The target was a RelE/ParE family toxin from a type II toxin-antitoxin system of Segatella. Its binding site was mostly helical, bordered by a strand, and mixed hydrophobic side chains with charged ones. The binder was a nanobody of 118 residues.

Target sequence: MEIIWSDMALHQLDGILDYVEEHFGASVSRKTLDDIDSKVGRLLLFPESGTPDYSYSSKLLNDKVLIRHLNIGPNVVYYNIDGEIINIMVIAHYRQSTVTVVKMINRFIEHHTK

Starting nanobody: EVQLVESGGGLVQPGRSLTLSCAASGFTFSNDVMGWYRQAPGKQRELVAAIAGGGTGEADSVKGRFTISRDNAKNSIYLQMNSLRPEDTALYYCARYSGRVIPHNFVWGQGTQVTVSS

Predicted starting complex, target first:
Amino acid sequence: MEIIWSDMALHQLDGILDYVEEHFGASVSRKTLDDIDSKVGRLLLFPESGTPDYSYSSKLLNDKVLIRHLNIGPNVVYYNIDGEIINIMVIAHYRQSTVTVVKMINRFIEHHTK
Amino acid sequence: EVQLVESGGGLVQPGRSLTLSCAASGFTFSNDVMGWYRQAPGKQRELVAAIAGGGTGEADSVKGRFTISRDNAKNSIYLQMNSLRPEDTALYYCARYSGRVIPHNFVWGQGTQVTVSS
């Protein structure tokens, strides 16, 4: 079981951490990263612990992909389980629209589908 | 900056025990997700055991025989391996999960060899 972040999700993570550092300082940004790492890393033990999102899943280019999410403070991590791989596809603020999140996930599917 | 050093591997007979240690440096430890992976020749690397805030878990193939633990004061994790079998022969890696470490999202140790042979 491995956890792999998409390039898009890593870029989104950097943006979140830069925003937090700019507005709340480096110490708060590090704590934010530690919290995200701690909660995402728990998926190694409990891969199905995230909330399944059947509504998001039905809107994807590949309707056999089941999306799950984790709430981590104001941020939402969207992931799927593909065999022994947990793909972190998107990390976004909870206020981000469903349409935008679905578009991001479909972009991942287009470039990373088996 | 983060470094992981494994120790405690060796050659042992089936049914014996070993304790692996992983000393970590350069980071805060108490809520980190850490684990032990192993890779046998010609096989994919597999998760053996992990420890996180909220609990521990072991792979089904080692459940009941292997136990992961953490000592925060020593900044270390351990793998107690009991009732060793030839199938447990592998290079054992300590790992720390870090989502920002690209491309693999883990900081890895160098590995310690465990060989179980009659």

Numbering runs sequentially along each chain, not by an antibody scheme. At the start, the nanobody's CDR1 loop lay by the target's Ser38 and Gly41, and CDR2 by Leu45. CDR3 spanned the strand bearing Ile3 and Trp5 and the helical surface around Asp14 and Asp37. The structures and binding effects below came from a structure prediction model, so they are presumably sensible guesses, but none was measured.

## Variant 1: R100F

Arg100 in CDR3 formed a salt bridge with the target's Asp14 and rested against Leu17 and Leu33. Replacing it with phenylalanine was predicted to weaken binding relative to the starting design, the first incumbent. No reliable pose emerged. An aromatic ring might suit the leucines, but it could not pair with the aspartate.

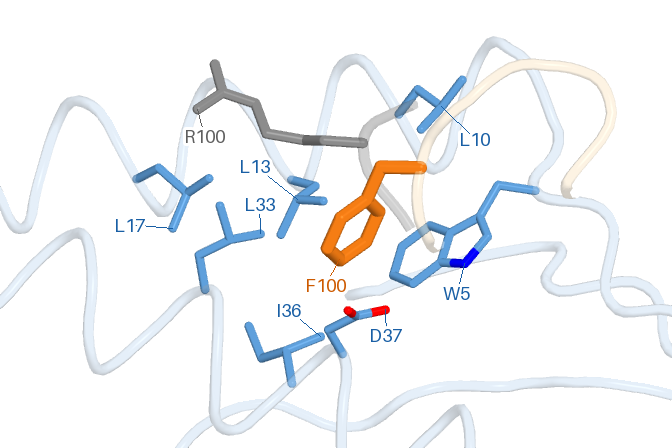
R100F is shown near target Leu13, Leu17 and Leu33, with the old side chain gray, the new one orange and target residues blue. In every panel, a dashed line is a polar contact in that particular model; the text counts only contacts that most of the models share.

## Variant 2: Y97L

Leucine replaced Tyr97 of CDR3, which contacted the target's Ile3, Asp37, Val40 and Gly41 and hydrogen-bonded to Trp5. Predicted binding weakened, and the variant could not be placed with confidence. Leucine is shorter and has no hydroxyl, so it probably could not span the same surface.

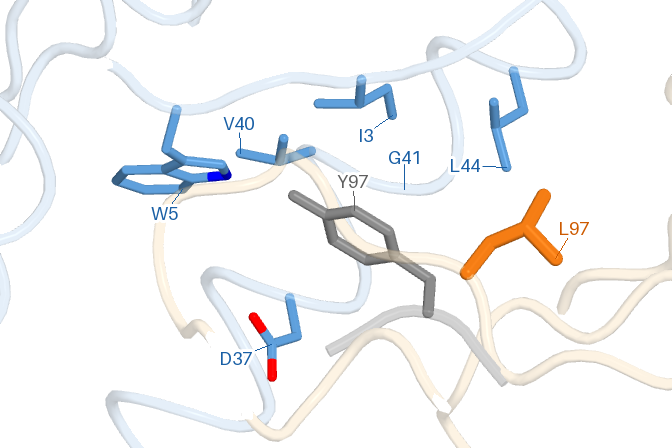
Y97L is laid onto the incumbent's pose beside target Ile3, Trp5 and Val40.

## Variant 3: A52E

Ala52 in CDR2, which only grazed the target's Arg42 and Leu45, became glutamate. This substitution was predicted to weaken binding. The new contacts were uncertain, but the cost of crowding a charge against Leu45 may have outweighed any attraction to Arg42.

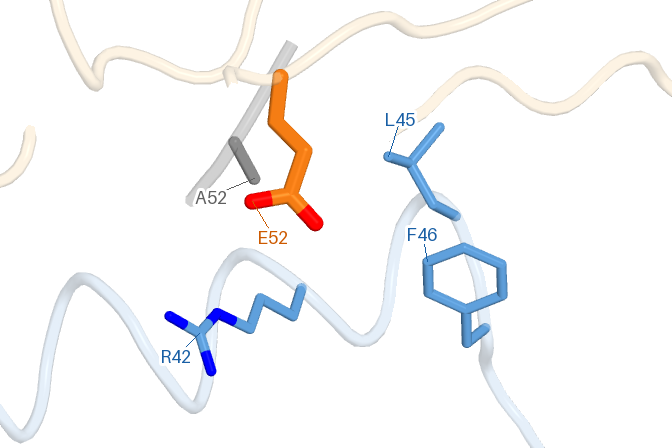
A52E appears with target Arg42, Leu45 and Phe46.

## Variant 4: V33A

Val33 in CDR1 sat against the target's Gly41. Trimming it to alanine weakened binding in the prediction and left the pose unresolved. Glycine leaves a shallow hollow on a helix, which valine's branched side chain plausibly filled better than a methyl group could.

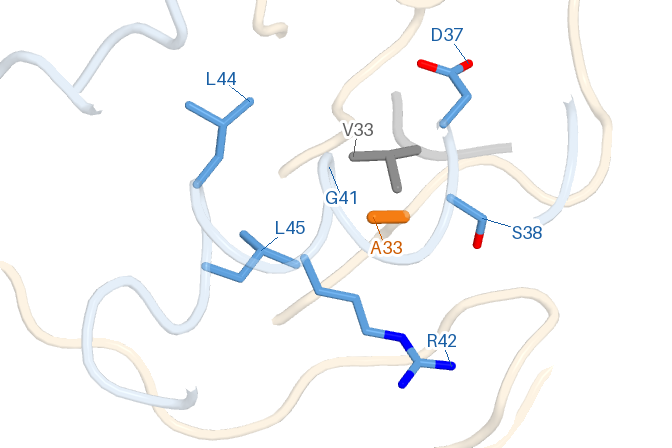
V33A is shown with target Ser38, Gly41 and Arg42.

## Variant 5: R100K

Lysine took the place of Arg100, the partner of the target's Asp14, Leu17 and Leu33. Binding was predicted to weaken, and no dependable arrangement was found. Positive charge alone therefore seemed insufficient: arginine's longer reach and flat, hydrogen-bonding guanidinium group may also have mattered.

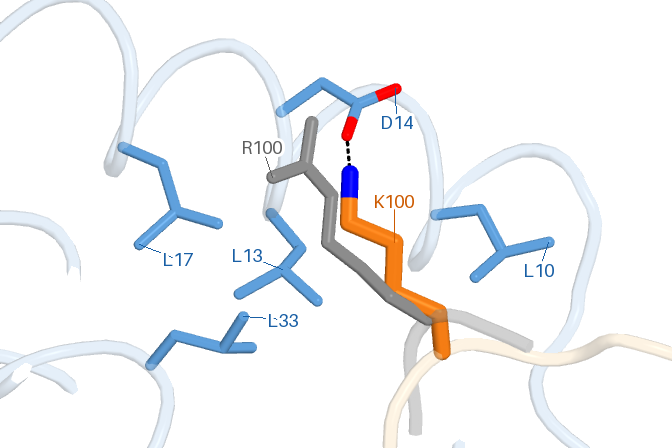
R100K appears beside target Asp14, Leu17 and Leu33.

## Variant 6: S98W

Ser98 in CDR3, in slight contact with the target's Asp37, was changed to tryptophan. The result was a predicted weakening of binding. Without a trustworthy pose the cause remained open, although so large a ring may not have fitted beside the helix.

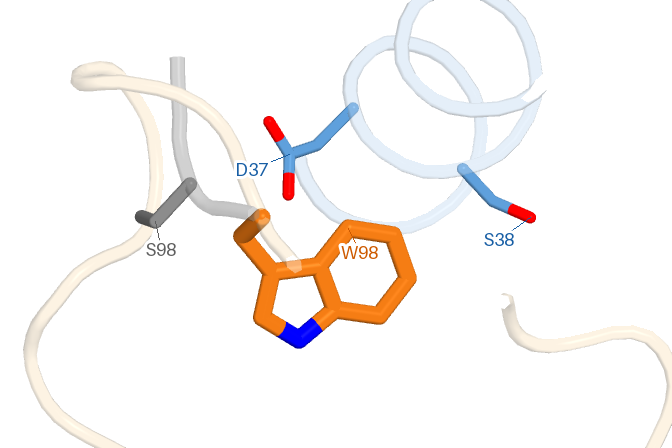
S98W is shown with target Asp37 and Ser38.

## Variant 7: S98Y

The same serine, at the edge of the target's Asp37, next became tyrosine. This too was predicted to weaken binding, with the geometry again unsettled. Keeping a hydroxyl did not suffice, and both aromatic substitutions suggested that room here was limited.

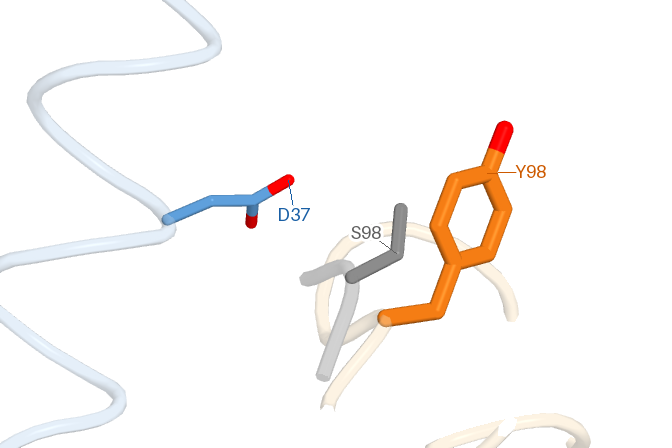
S98Y appears next to target Asp37.

## Variant 8: G57K

Lysine replaced Gly57 of CDR2, which scarcely reached the target's Leu45. The substitution was predicted to strengthen binding, and this variant became the incumbent. Lys57 lay against Leu45, probably using the hydrocarbon stretch of its side chain as a hydrophobic surface. Elsewhere, the nanobody's framework residue Tyr37 lost its hydrogen bond to the backbone of target Met1.

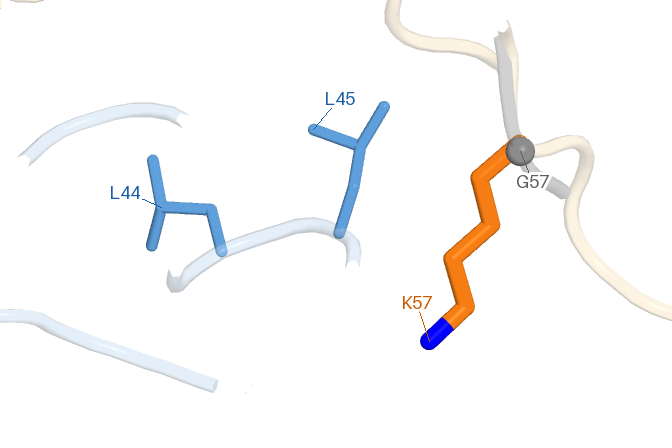
G57K is shown with target Leu44 and Leu45.

## Variant 9: H104E

His104 in CDR3 had no consistent contact with the target. Changing it to glutamate weakened predicted binding relative to the incumbent, which now carried G57K. The variant had no convincing pose, and the contacts did not explain the loss.

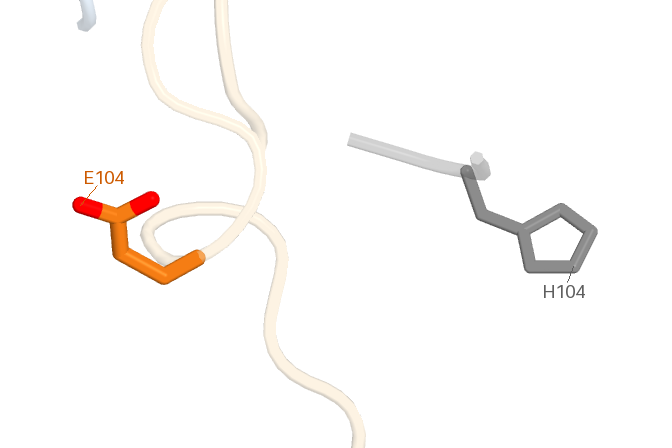
H104E is laid onto the incumbent's pose, with no target residue close enough to draw.

## Variant 10: N105M

Methionine replaced Asn105 of CDR3, which had hydrogen-bonded to the backbone of target Trp5 at the start but only brushed Ile3 in the incumbent. Binding was predicted to weaken greatly, and no reliable complex emerged. So light a contact hardly accounted for this; perhaps asparagine helped shape the loop.

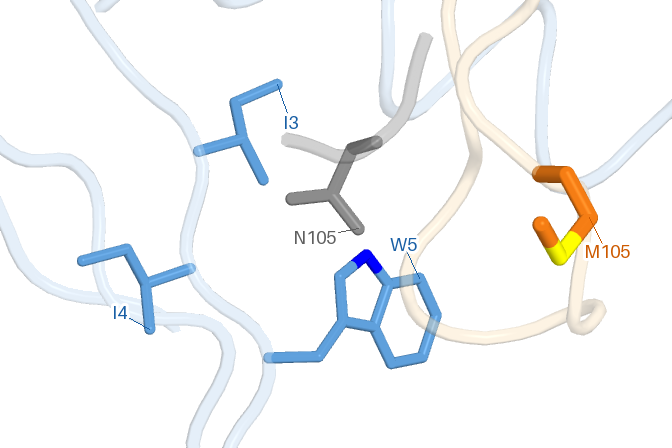
N105M is overlaid on the incumbent's pose near target Ile3, Ile4 and Trp5.

## Variant 11: N31G

Asn31 in CDR1, which lightly touched the target's Ser38 and Arg42 in the incumbent, became glycine. A large weakening of binding was predicted. The pose was uncertain and the old contacts offered little explanation, though glycine's backbone freedom may have loosened CDR1.

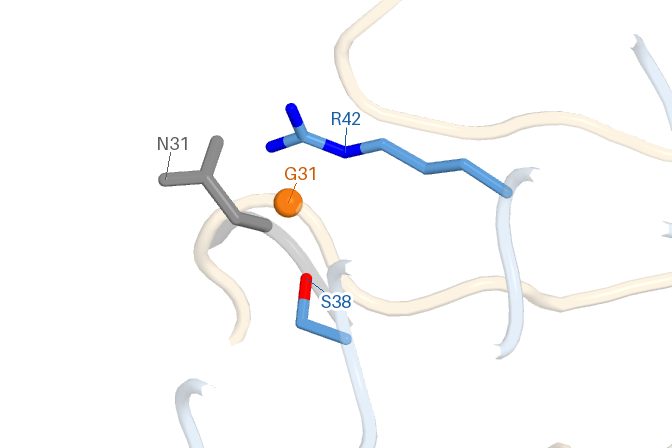
N31G appears with target Ser38 and Arg42.

## Variant 12: V33H

Histidine replaced Val33, now nestled against the target's Ser38 and Gly41. This was predicted to weaken binding sharply, leaving no credible placement. Taken with V33A, it suggested a close fit, with alanine too small and histidine too bulky or polar.

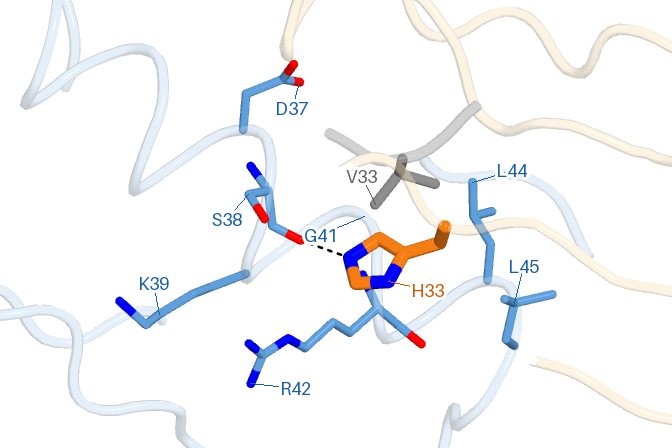
V33H is shown beside target Ser38, Gly41 and Arg42.

## Variant 13: Y97L with Lys57

Y97L was now made in the G57K incumbent, where Tyr97 contacted the target's Ile3, Asp37, Gly41 and Leu44 and hydrogen-bonded to Trp5. Once more, predicted binding weakened. The pose was again doubtful, and an aliphatic side chain seemed a poor stand-in for tyrosine in either background.

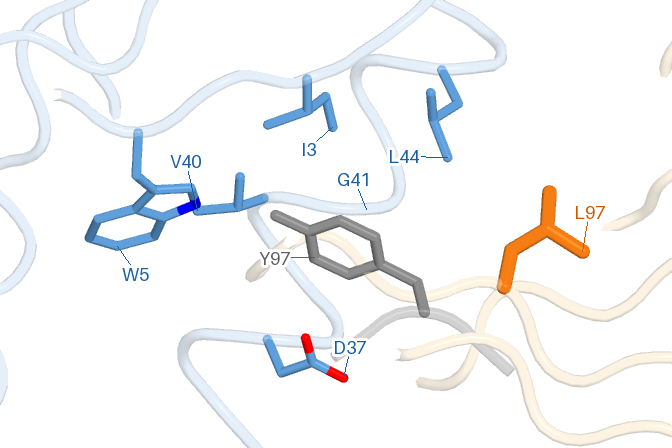
Y97L appears among target Ile3, Trp5, Asp37 and Leu44.

## Variant 14: Y97N

Asparagine replaced the same Tyr97, which bridged the target's strand at Ile3 and Trp5 and its helix around Gly41. The substitution was predicted to weaken binding severely. No firm pose resulted, but asparagine presumably gave up even the hydrophobic bulk that leucine had retained.

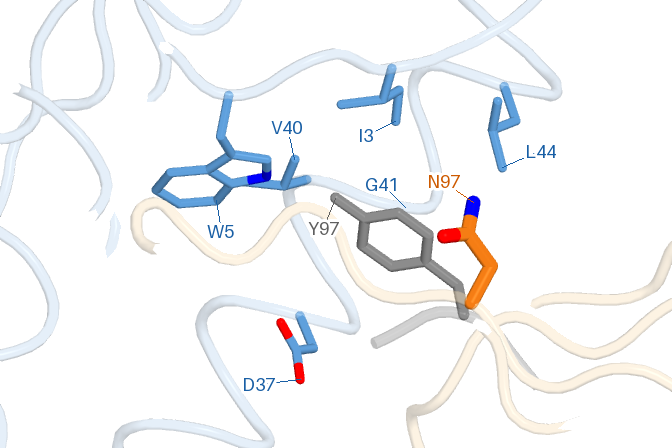
Y97N is laid onto the incumbent's pose near target Ile3, Trp5 and Gly41.

## Variant 15: G99N

Gly99 in CDR3 hydrogen-bonded through its backbone to the target's Asp37. With asparagine there, binding was predicted to weaken. The new contacts could not be established, but a polar side chain of that size may have been hard to accommodate without disturbing the backbone bond.

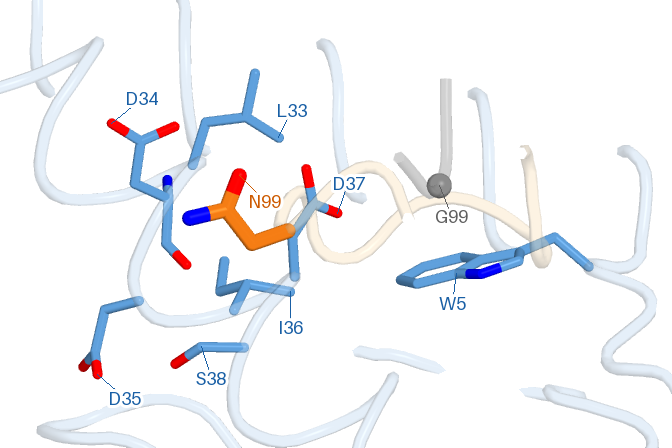
G99N is overlaid on the incumbent's pose beside target Trp5, Leu33 and Asp37.

## Variant 16: R100D

Arg100, which in this incumbent leaned on the target's Leu33, became aspartate. Predicted binding weakened markedly, with no dependable pose. A short acidic side chain would probably pack poorly and repel the target's Asp14, consistent with arginine's advantage over phenylalanine and lysine coming from both charge and shape.

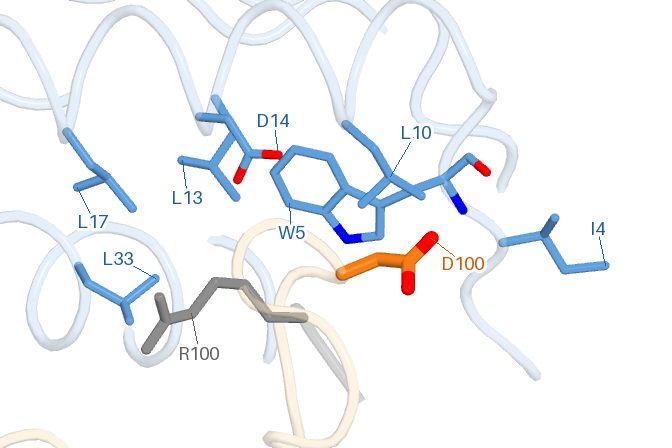
R100D is laid onto the incumbent's pose near target Asp14, Leu17 and Leu33.

## Variant 17: G99A

Alanine replaced Gly99, whose backbone bonded to the target's Asp37. This was predicted to strengthen binding greatly, and G99A joined G57K in the incumbent. Ala99 kept the hydrogen bond and added packing against target Trp5. Elsewhere, the nanobody's Asn31 regained its backbone hydrogen bond to Ser38, and Arg100 its contact with Leu17. A methyl group probably filled a small nonpolar space that had not suited asparagine, and may also have steadied the loop.

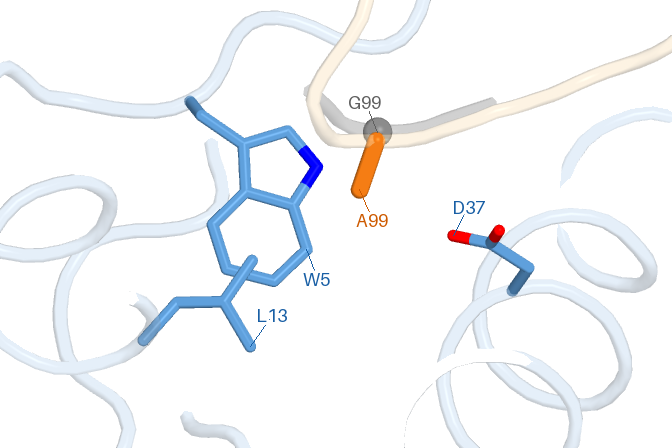
G99A is shown with target Trp5, Leu13 and Asp37.

## Variant 18: D32S

Asp32 in CDR1, which made no lasting target contact, became serine. Binding was predicted to strengthen, and the substitution was kept. Ser32 only skimmed the target's Ser38, but the nanobody's Thr28 now packed against target Asp34 and hydrogen-bonded to it through both backbone and side chain. Removing a negative charge may have let CDR1 settle closer to this acidic helix.

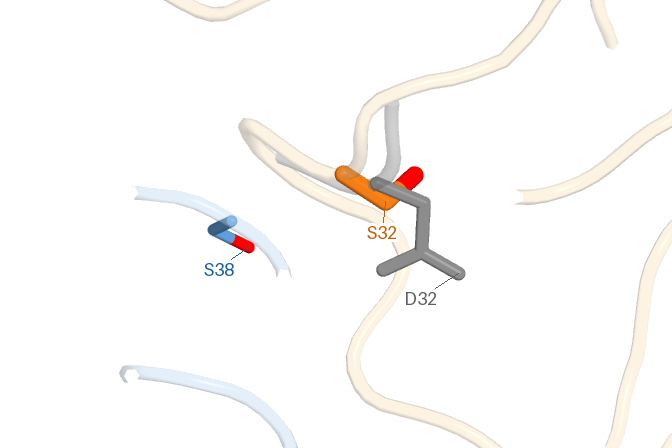
D32S appears beside target Ser38.

## The resulting design

The best design combined D32S, G57K and G99A, and was predicted to bind far more strongly than the start, with a confidently modelled interface.

Final nanobody: EVQLVESGGGLVQPGRSLTLSCAASGFTFSNSVMGWYRQAPGKQRELVAAIAGGGTKEADSVKGRFTISRDNAKNSIYLQMNSLRPEDTALYYCARYSARVIPHNFVWGQGTQVTVSS

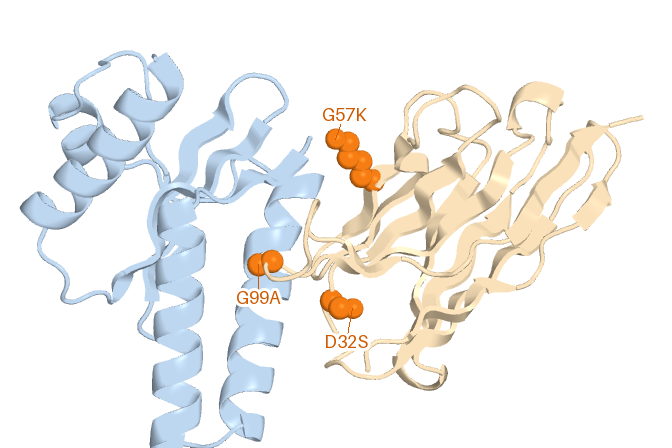
The final complex is shown with the target pale blue, the binder pale orange and the side chains changed by D32S, G57K and G99A as orange spheres.

## What the predictions favored

CDR3 carried the core of the modelled interface. The predictions favored tyrosine at 97, reaching from the target's Ile3 and Trp5 to its helix, alanine at 99 against Trp5, and arginine at 100, pairing with Asp14 while lying on Leu13 and Leu33. A small residue suited position 98, where serine finally hydrogen-bonded to target Asp37. The nanobody's Arg96 formed salt bridges with Asp34 and Asp37, and its Phe106 covered Leu44, though neither was varied.

In CDR1, the predictions favored valine at 33 over target Gly41, asparagine at 31, and serine rather than aspartate at 32, with Thr28 engaging target Asp34. In CDR2, Ala50, Ala52 and the long side chain of Lys57 gathered around target Leu45.

They disfavored acidic residues at binder positions 52, 100 and 104, large aromatics at 98, asparagine at 99, glycine at 31, methionine at 105, and every replacement tried for Val33, Tyr97 or Arg100. Overall, they favored keeping those anchors, adding well-fitted nonpolar contact nearby, and keeping negative charge away from the target's aspartates.